# Minibinder design against a Prochlorococcus JAB domain-containing protein

The target was a JAB domain-containing protein from Prochlorococcus.

Target sequence: MPGLLEFDRNCLMVLRRSLLAVAPFEGCALLLGDQDDSNSDKGCSIWNVRLIWPCCNVWEPGMSSLPEGSLDPNLGAELLPSRKCRFALDPREQLQAQRFAREHNWQVLGSAHSHPGGEAVPSVMDHRWAILPSLLVIVAGSGNVRAWWMTGVQPGQQHEVAHLGQW

Starting binder: MFDKRKALKEAVEVLKNYENLTPDEMYDLLRDTIVEVLSEKSPKIAEEFEEEFEELKESGKGLSAEEVAKEFIEYLENIAPFVLN

Predicted structure:
């Protein structure tokens, strides 16, 4: 879990512009960079976002893995899916991002997506993907950016991560 | 009925124990996991993934088991929206 997320010069600008350019559809990206644990013995781990890797949102209605019965009304508004409230990263672009990170001695720190019509807060569906603790950055339509450490599949199983931008 | 979430979680747990795997076994694990979860609903993407995957494997020669495992855990973390959404 990072104690602080730092964005290199222009990364926040690139993140906002690339993710919001496809509004009203959700934009998505991978966050490439490194982890600076030099202060980890003081309880402060800094993750440095060095590059925003924009991805095409390739989500299609037929991709859903949820059984039809799991479309129970208790699952919320995400039961009426479109790319306005769903996103999917292309598996092939993700491989390319992993190779690029490897070449720069970086790693994929996590992912980002936009909520063009909503808040920079994890949705029910954002939680449904949580297979282990991970970094998620959300850009609201307003341009507000918030970072989250996702800890579980239930709403509220998250911790906000402080972030700083270098322009 | 194939459980994609369980398959992804199991692969992550195996990779966390990378000391018990060779790099080749990890490449096989990631490839097989992703192809399996893609095959029912996205078989064309599964075929194209295998092609790109061989480039990843070639470029990763010389990486330690720990480095390979960490990278693949990151991959599995971030592919979940594609597979489970």
């Amino acid at each position: 879990m990072p104690g602080l997320l730092e964005f290199d010069r222009n990364c926040l600008m690139v993140l906002r512009r690339s993710l919001l350019a496809v509004a009203p559809f959700e934009g998505c990206a991978l966050l490439l960079g490194d982890q600076d644990d030099s202060n980890s013995d003081k309880g402060c781990s800094i993750w440095n976002v060095r590059l925003i890797w924009p991805c095409c949102n390739v989500w299609e209605p037929g991709m859903s893995s949820l059984p039809e019965g799991s479309l129970d009304p208790n699952l919320g508004a995400e039961l009426l899916p479109s790319r306005k409230c769903r996103f999917a990263l292309d598996p092939r672009e993700q491989l390319q991002a992993q190779r690029f990170a490897r070449e720069h001695n970086w790693q994929v720190l996590g992912s980002a997506h936009s909520h063009p019509g909503g808040e920079a807060v994890p949705s029910v569906m954002d939680h449904r993907w949580a297979i282990l603790p991970s970094l998620l950055v959300i850009v609201a339509g307003s341009g507000n950016v918030r970072a989250w450490w996702m800890t579980g599949v239930q709403p509220g199983q998250q911790h906000e991560v402080a972030h700083l931008g270098q322009w | 009925m194939f459980d994609k979430r369980k398959a992804l979680k199991e692969a992550v747990e195996v990779l966390k124990n990378y000391e018990n795997l060779t790099p080749d076994e990890m490449y096989d694990l990631l490839r097989d996991t992703i192809v399996e979860v893609l095959s029912e609903k996205s078989p064309k993407i599964a075929e194209e993934f295998e092609e790109e995957f061989e480039e990843l494997k070639e470029s990763g020669k010389g990486l330690s088991a720990e480095e390979v495992a960490k990278e693949f855990i990151e991959y599995l973390e971030n592919i979940a929206p594609f597979v489970l959404n």

All structures and binding effects described here were predicted by computation, and none was measured.

1. P81K, in binder helix 4, gave a far poorer predicted binder than the starting design. Proline had rested against target Phe87 and Trp129, whereas lysine lay against target Leu132 and Ser134 in a shifted pose. A compact, rigid ring probably suited that aromatic patch better than a long, charged chain.

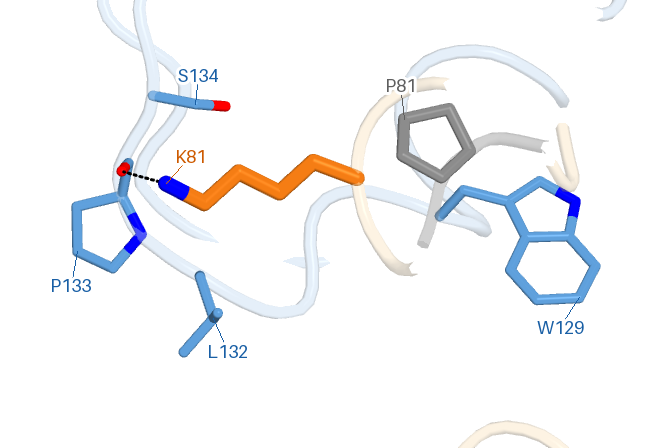
P81K near target Trp129, Leu132 and Ser134, with the old binder laid onto the new pose (old side chain gray, new orange, target blue). The close-ups each come from a single predicted structure, whose polar contacts are dashed; the discussion ignores those that don't recur across predictions.

2. L56F, in helix 3, made a better predicted binder and became the current lead. Phenylalanine kept leucine's contacts with target Arg99 and Arg102, including a hydrogen bond from its backbone to the latter, and also reached target Leu95 and Gln98. The larger ring plausibly covered more nonpolar surface along this target helix.

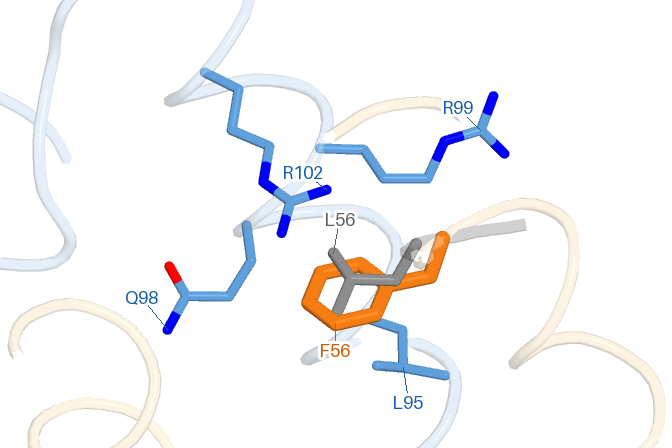
L56F beside target Leu95, Gln98, Arg99 and Arg102.

3. With E74Q+A80P+F82Y, all in helix 4, the candidate was a poorer predicted binder than the current lead. Binder position 74 lost its hydrogen bond to the target's Val108 backbone, and binder Pro80 met target Ala88 and Leu89. The tyrosine hydrogen-bonded to the target's Leu89 backbone but lacked phenylalanine's contacts with target Val58 and Pro91. Lost nonpolar packing or helix strain from proline could have been responsible.

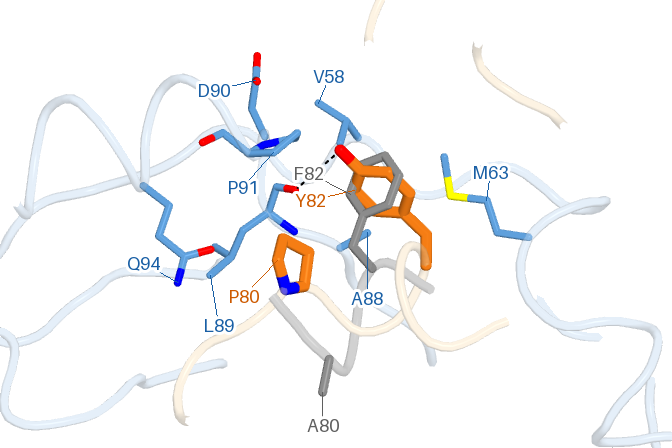
A80P+F82Y with target Val58, Met63, Ala88, Leu89 and Pro91.

4. Y27I+I79Q, in helices 2 and 4, produced a much poorer predicted binder that could not be placed reliably on the target. In the current lead, Tyr27 hydrogen-bonded to target Arg102, and Ile79 sat against target Pro91 and Gln94. Removing the hydroxyl or making a nonpolar contact polar may each have hurt.

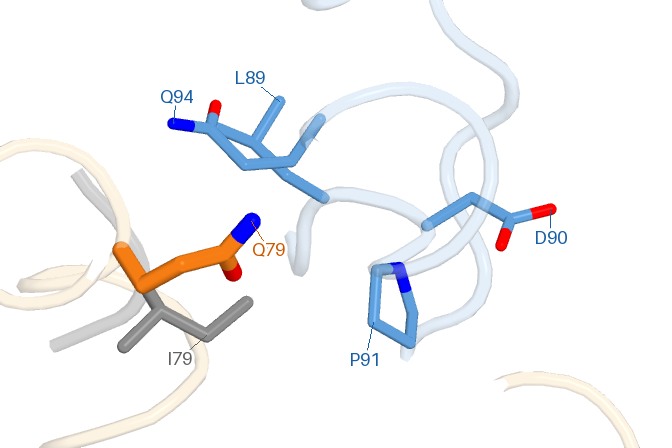
I79Q with target Leu89, Asp90, Pro91 and Gln94.

5. A80G, in helix 4, yielded a poorer predicted binder. Alanine had only grazed target Trp129 and Ile131, and glycine still brushed the former. With so little direct contact at stake, glycine's tendency to loosen helices was a possible cause, consistent with contacts lost by binder Glu71 and Glu77 on the same helix.

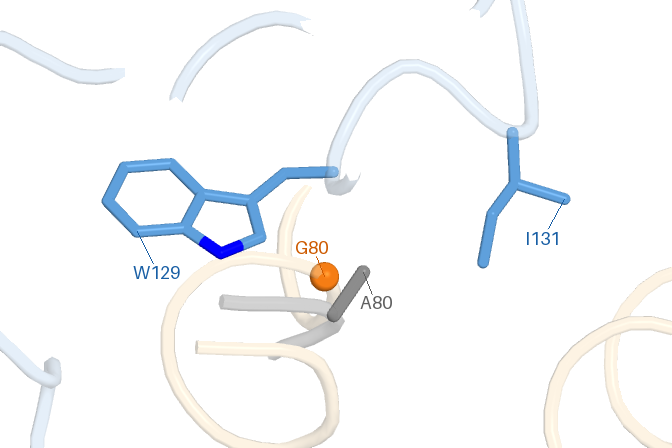
A80G next to target Trp129 and Ile131.

6. The candidate carrying F82M+N85F, at the binder's C-terminal end, was a poorer predicted binder. Binder Phe82 had touched target Val58, Met63, Ala88 and Pro91, of which methionine kept only Pro91. Binder Phe85 reached target Trp59 and Ala88 but gave up asparagine's hydrogen bonds to target Arg86 and Phe87. Either loss could have mattered.

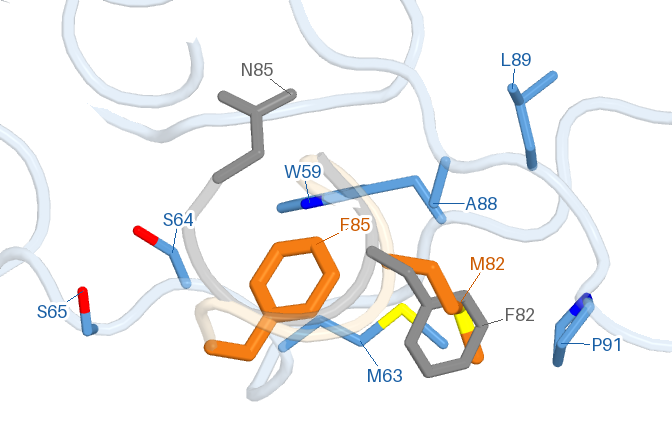
F82M+N85F near target Trp59, Met63, Ala88 and Pro91, with the old binder laid onto the new pose.

7. E48A+F82N+N85Y, spanning helix 3 and the C-terminal end, resulted in a poorer predicted binder. Alanine removed a salt bridge to target Arg92, and binder Asn82 traded much of phenylalanine's packing for a hydrogen bond to the target's Leu89 backbone. Binder Tyr85 spread over target Met63, Met125, Arg128 and Trp129, with backbone hydrogen bonds to target Ser64 and Ser65 replacing asparagine's bonds. The new contacts apparently did not repay the losses.

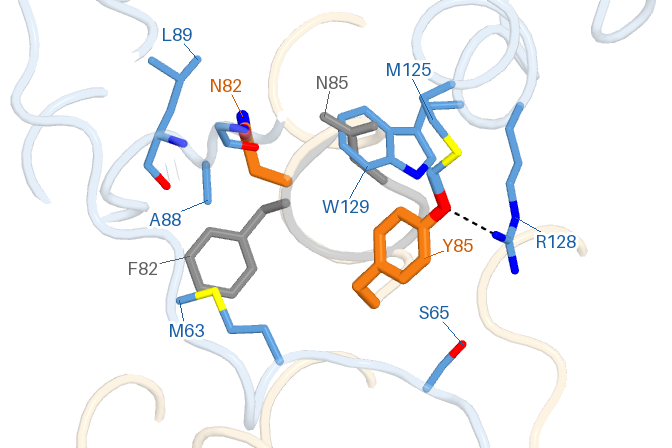
F82N+N85Y near target Met63, Leu89, Met125 and Trp129, with the old binder laid onto the new pose.

8. E74Q+E77K, in helix 4, gave a better predicted binder, and both replacements joined L56F in the current lead. Binder Gln74 lay against target Val108 instead of hydrogen-bonding to its backbone. Binder Lys77 stayed on target Leu132 and exchanged glutamate's hydrogen bond to target Ser134 for one to the target's Pro133 backbone. Shedding negative charge beside these uncharged residues may have helped, as may lysine's ability to donate to a carbonyl, but neither replacement was tested alone.

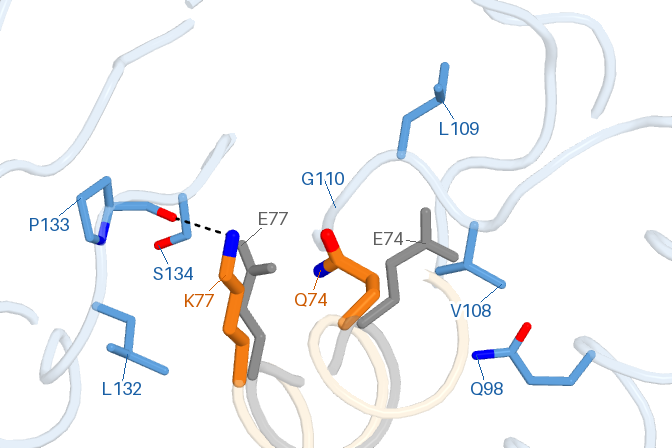
E74Q+E77K with target Val108, Leu132, Pro133 and Ser134.

9. Y75V, in helix 4, left the candidate a poorer predicted binder. Tyrosine had lain across target Pro91, Gln94 and Leu95 and hydrogen-bonded to the backbone of that proline. Valine touched target Gln98 and bonded to target Gln94 through its own backbone, but was probably too short to fill the same space.

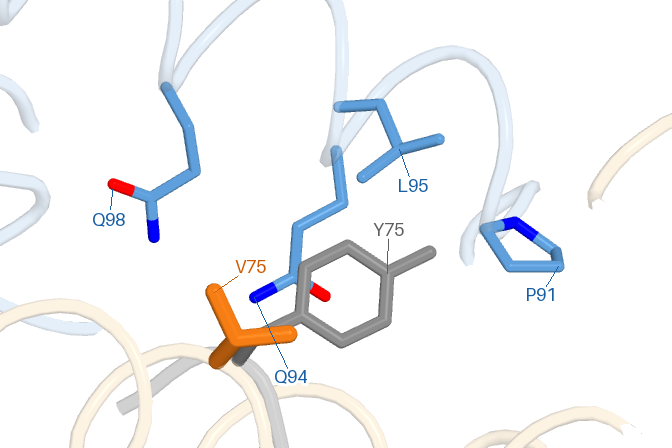
Y75V beside target Pro91, Gln94, Leu95 and Gln98.

10. After L30F, in helix 2, predicted binding was essentially unchanged, and the replacement was not kept. Leucine had made no consistent contact and phenylalanine only skimmed target Gln98, suggesting a position at the margin of the interface.

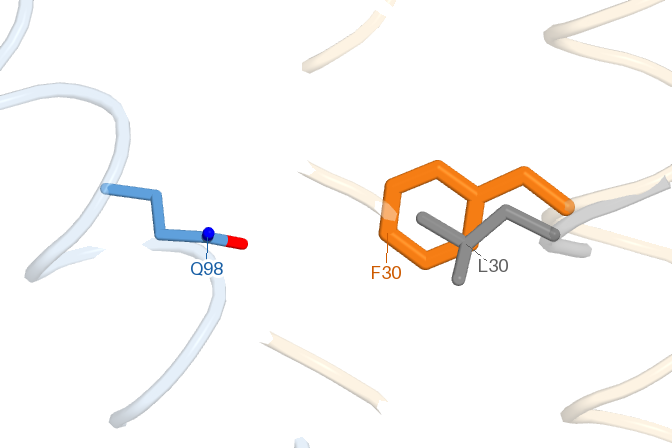
L30F and target Gln98.

11. F49K+Q74L+N85F, in helix 3, helix 4 and the terminal loop, made a far poorer predicted binder with no dependable pose. In the current lead, Phe49 covered target Pro91 and Leu95, Gln74 touched target Val108, and Asn85 hydrogen-bonded to target Trp59, Arg86 and Phe87. Placing lysine's charge on a nonpolar patch was a plausible cause, though the other replacements may have contributed.

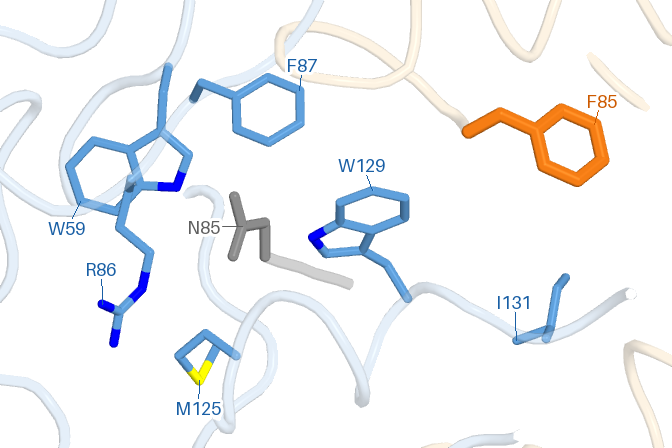
N85F near target Trp59, Arg86, Phe87 and Trp129, with the candidate laid onto the earlier pose.

12. The helix 4 pair Y75F+I79V was a poorer predicted binder. Without the hydroxyl, binder Phe75 lost the hydrogen bond to the target's Pro91 backbone and settled against target Gln94, Leu95 and Gln98. Binder Val79 still touched target Pro91, as isoleucine had. Together with Y75V, this suggested that the hydroxyl mattered, although the smaller valine could have shared the cost.

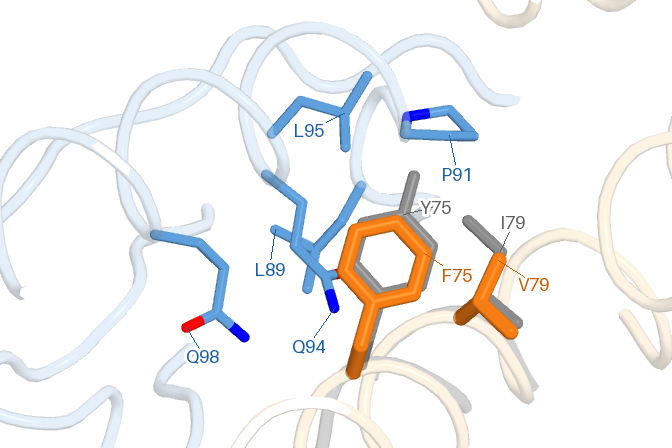
Y75F+I79V with target Pro91, Gln94, Leu95 and Gln98.

13. K4P+V12I+E48Q, in helices 1 and 3, produced a better predicted binder, and all three entered the current lead. Binder position 4 had no lasting contact before or after, while position 12 went from touching target Leu132 to grazing target Ile131. Binder Gln48 replaced the salt bridge to target Arg92 with a hydrogen bond. Elsewhere, binder Arg5 lost a close approach to the like-charged target Arg128 and bonded to the target's Ala130 backbone. That may have helped, but the replaced residues' own contacts did not explain the gain.

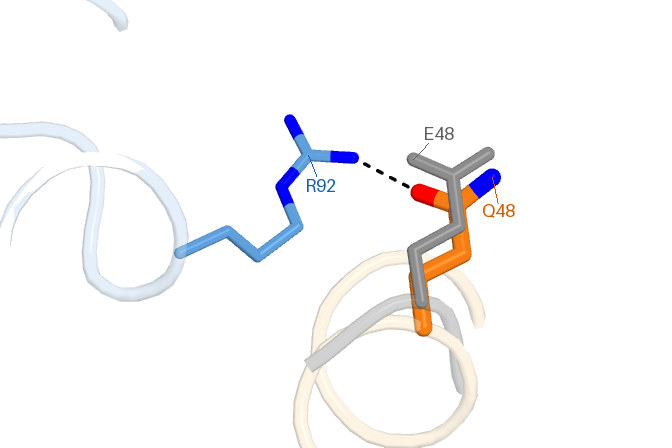
E48Q beside target Arg92.

14. With K41H+N85D, in helix 2 and the terminal loop, the candidate was a much poorer predicted binder. Lysine had leaned on target Met63 and hydrogen-bonded to its backbone, whereas histidine scarcely reached target Gly62. Aspartate lost asparagine's hydrogen bonds to target Trp59 and Phe87 and its contacts with target Arg86 and Trp129. A carboxylate cannot donate hydrogen bonds as an amide can, so both anchors had plausibly been released.

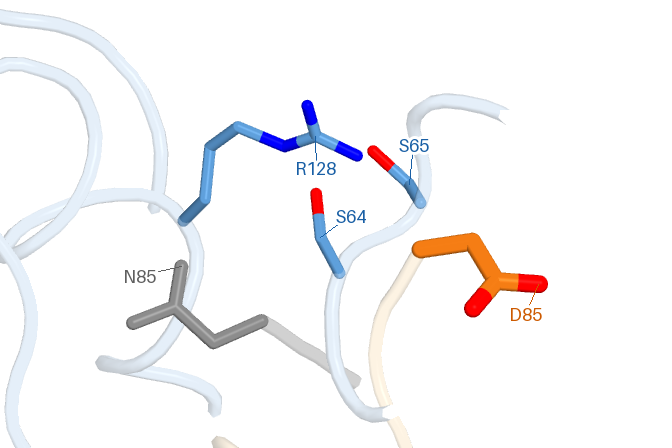
N85D near target Ser64, Ser65 and Arg128, with the old binder laid onto the new pose.

15. Q74K+N85D, in helix 4 and the terminal loop, gave a far poorer predicted binder whose placement was uncertain. Charges replaced both the glutamine on target Val108 and the asparagine bonded to target Trp59 and Phe87. N85D was shared with the previous candidate, which made it the likelier cause, though it was never isolated.

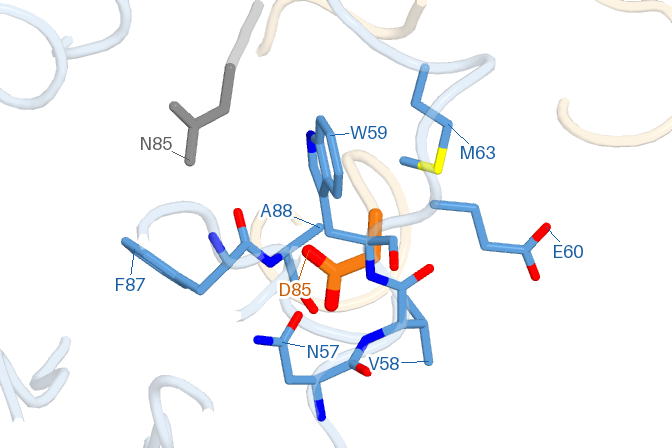
N85D near target Trp59, Met63 and Phe87, with the candidate laid onto the earlier pose.

The best design was candidate 13, carrying K4P+V12I+E48Q+L56F+E74Q+E77K. It was a far better predicted binder than the starting design, with a confidently modelled interface.

Final binder: MFDPRKALKEAIEVLKNYENLTPDEMYDLLRDTIVEVLSEKSPKIAEQFEEEFEEFKESGKGLSAEEVAKEFIQYLKNIAPFVLN

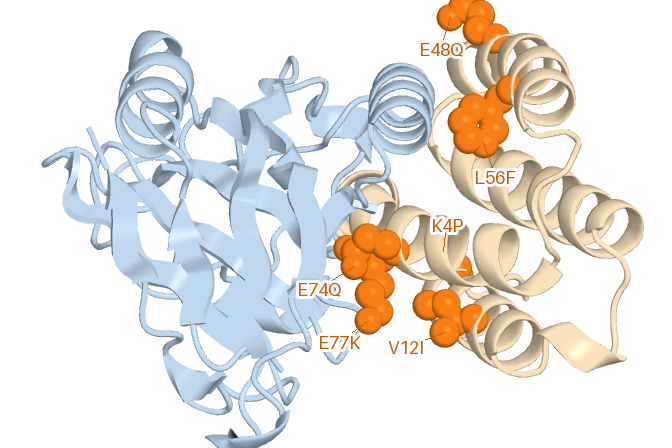
The final complex, with the target pale blue, the binder pale orange and side chains that differ from the start as orange spheres.

The predictions favored nonpolar cover of the target helix from Pro91 to Arg102, supplied by binder Phe49, Phe53, Phe56, Tyr75 and Ile79. An aromatic ring at 56 was the only gain traced to a single replacement, and tyrosine at 75 added a hydrogen bond. Around this core, binder Tyr27, Gln48, Glu55 and Glu71 offered polar or acidic partners to the target's arginines, while Gln74 and Lys77 together were preferred over two glutamates.

At the binder's C-terminal end, the predictions favored compact Pro81 against target Phe87 and Trp129, aromatic Phe82 among target Val58, Met63, Ala88 and Pro91, and a neutral amide at 85. They disfavored valine at 75, glycine at 80 and especially lysine at 81. On the weaker evidence of combined replacements, they also argued against polar side chains at binder positions 49, 79 and 82, and against acidic or aromatic ones at 85.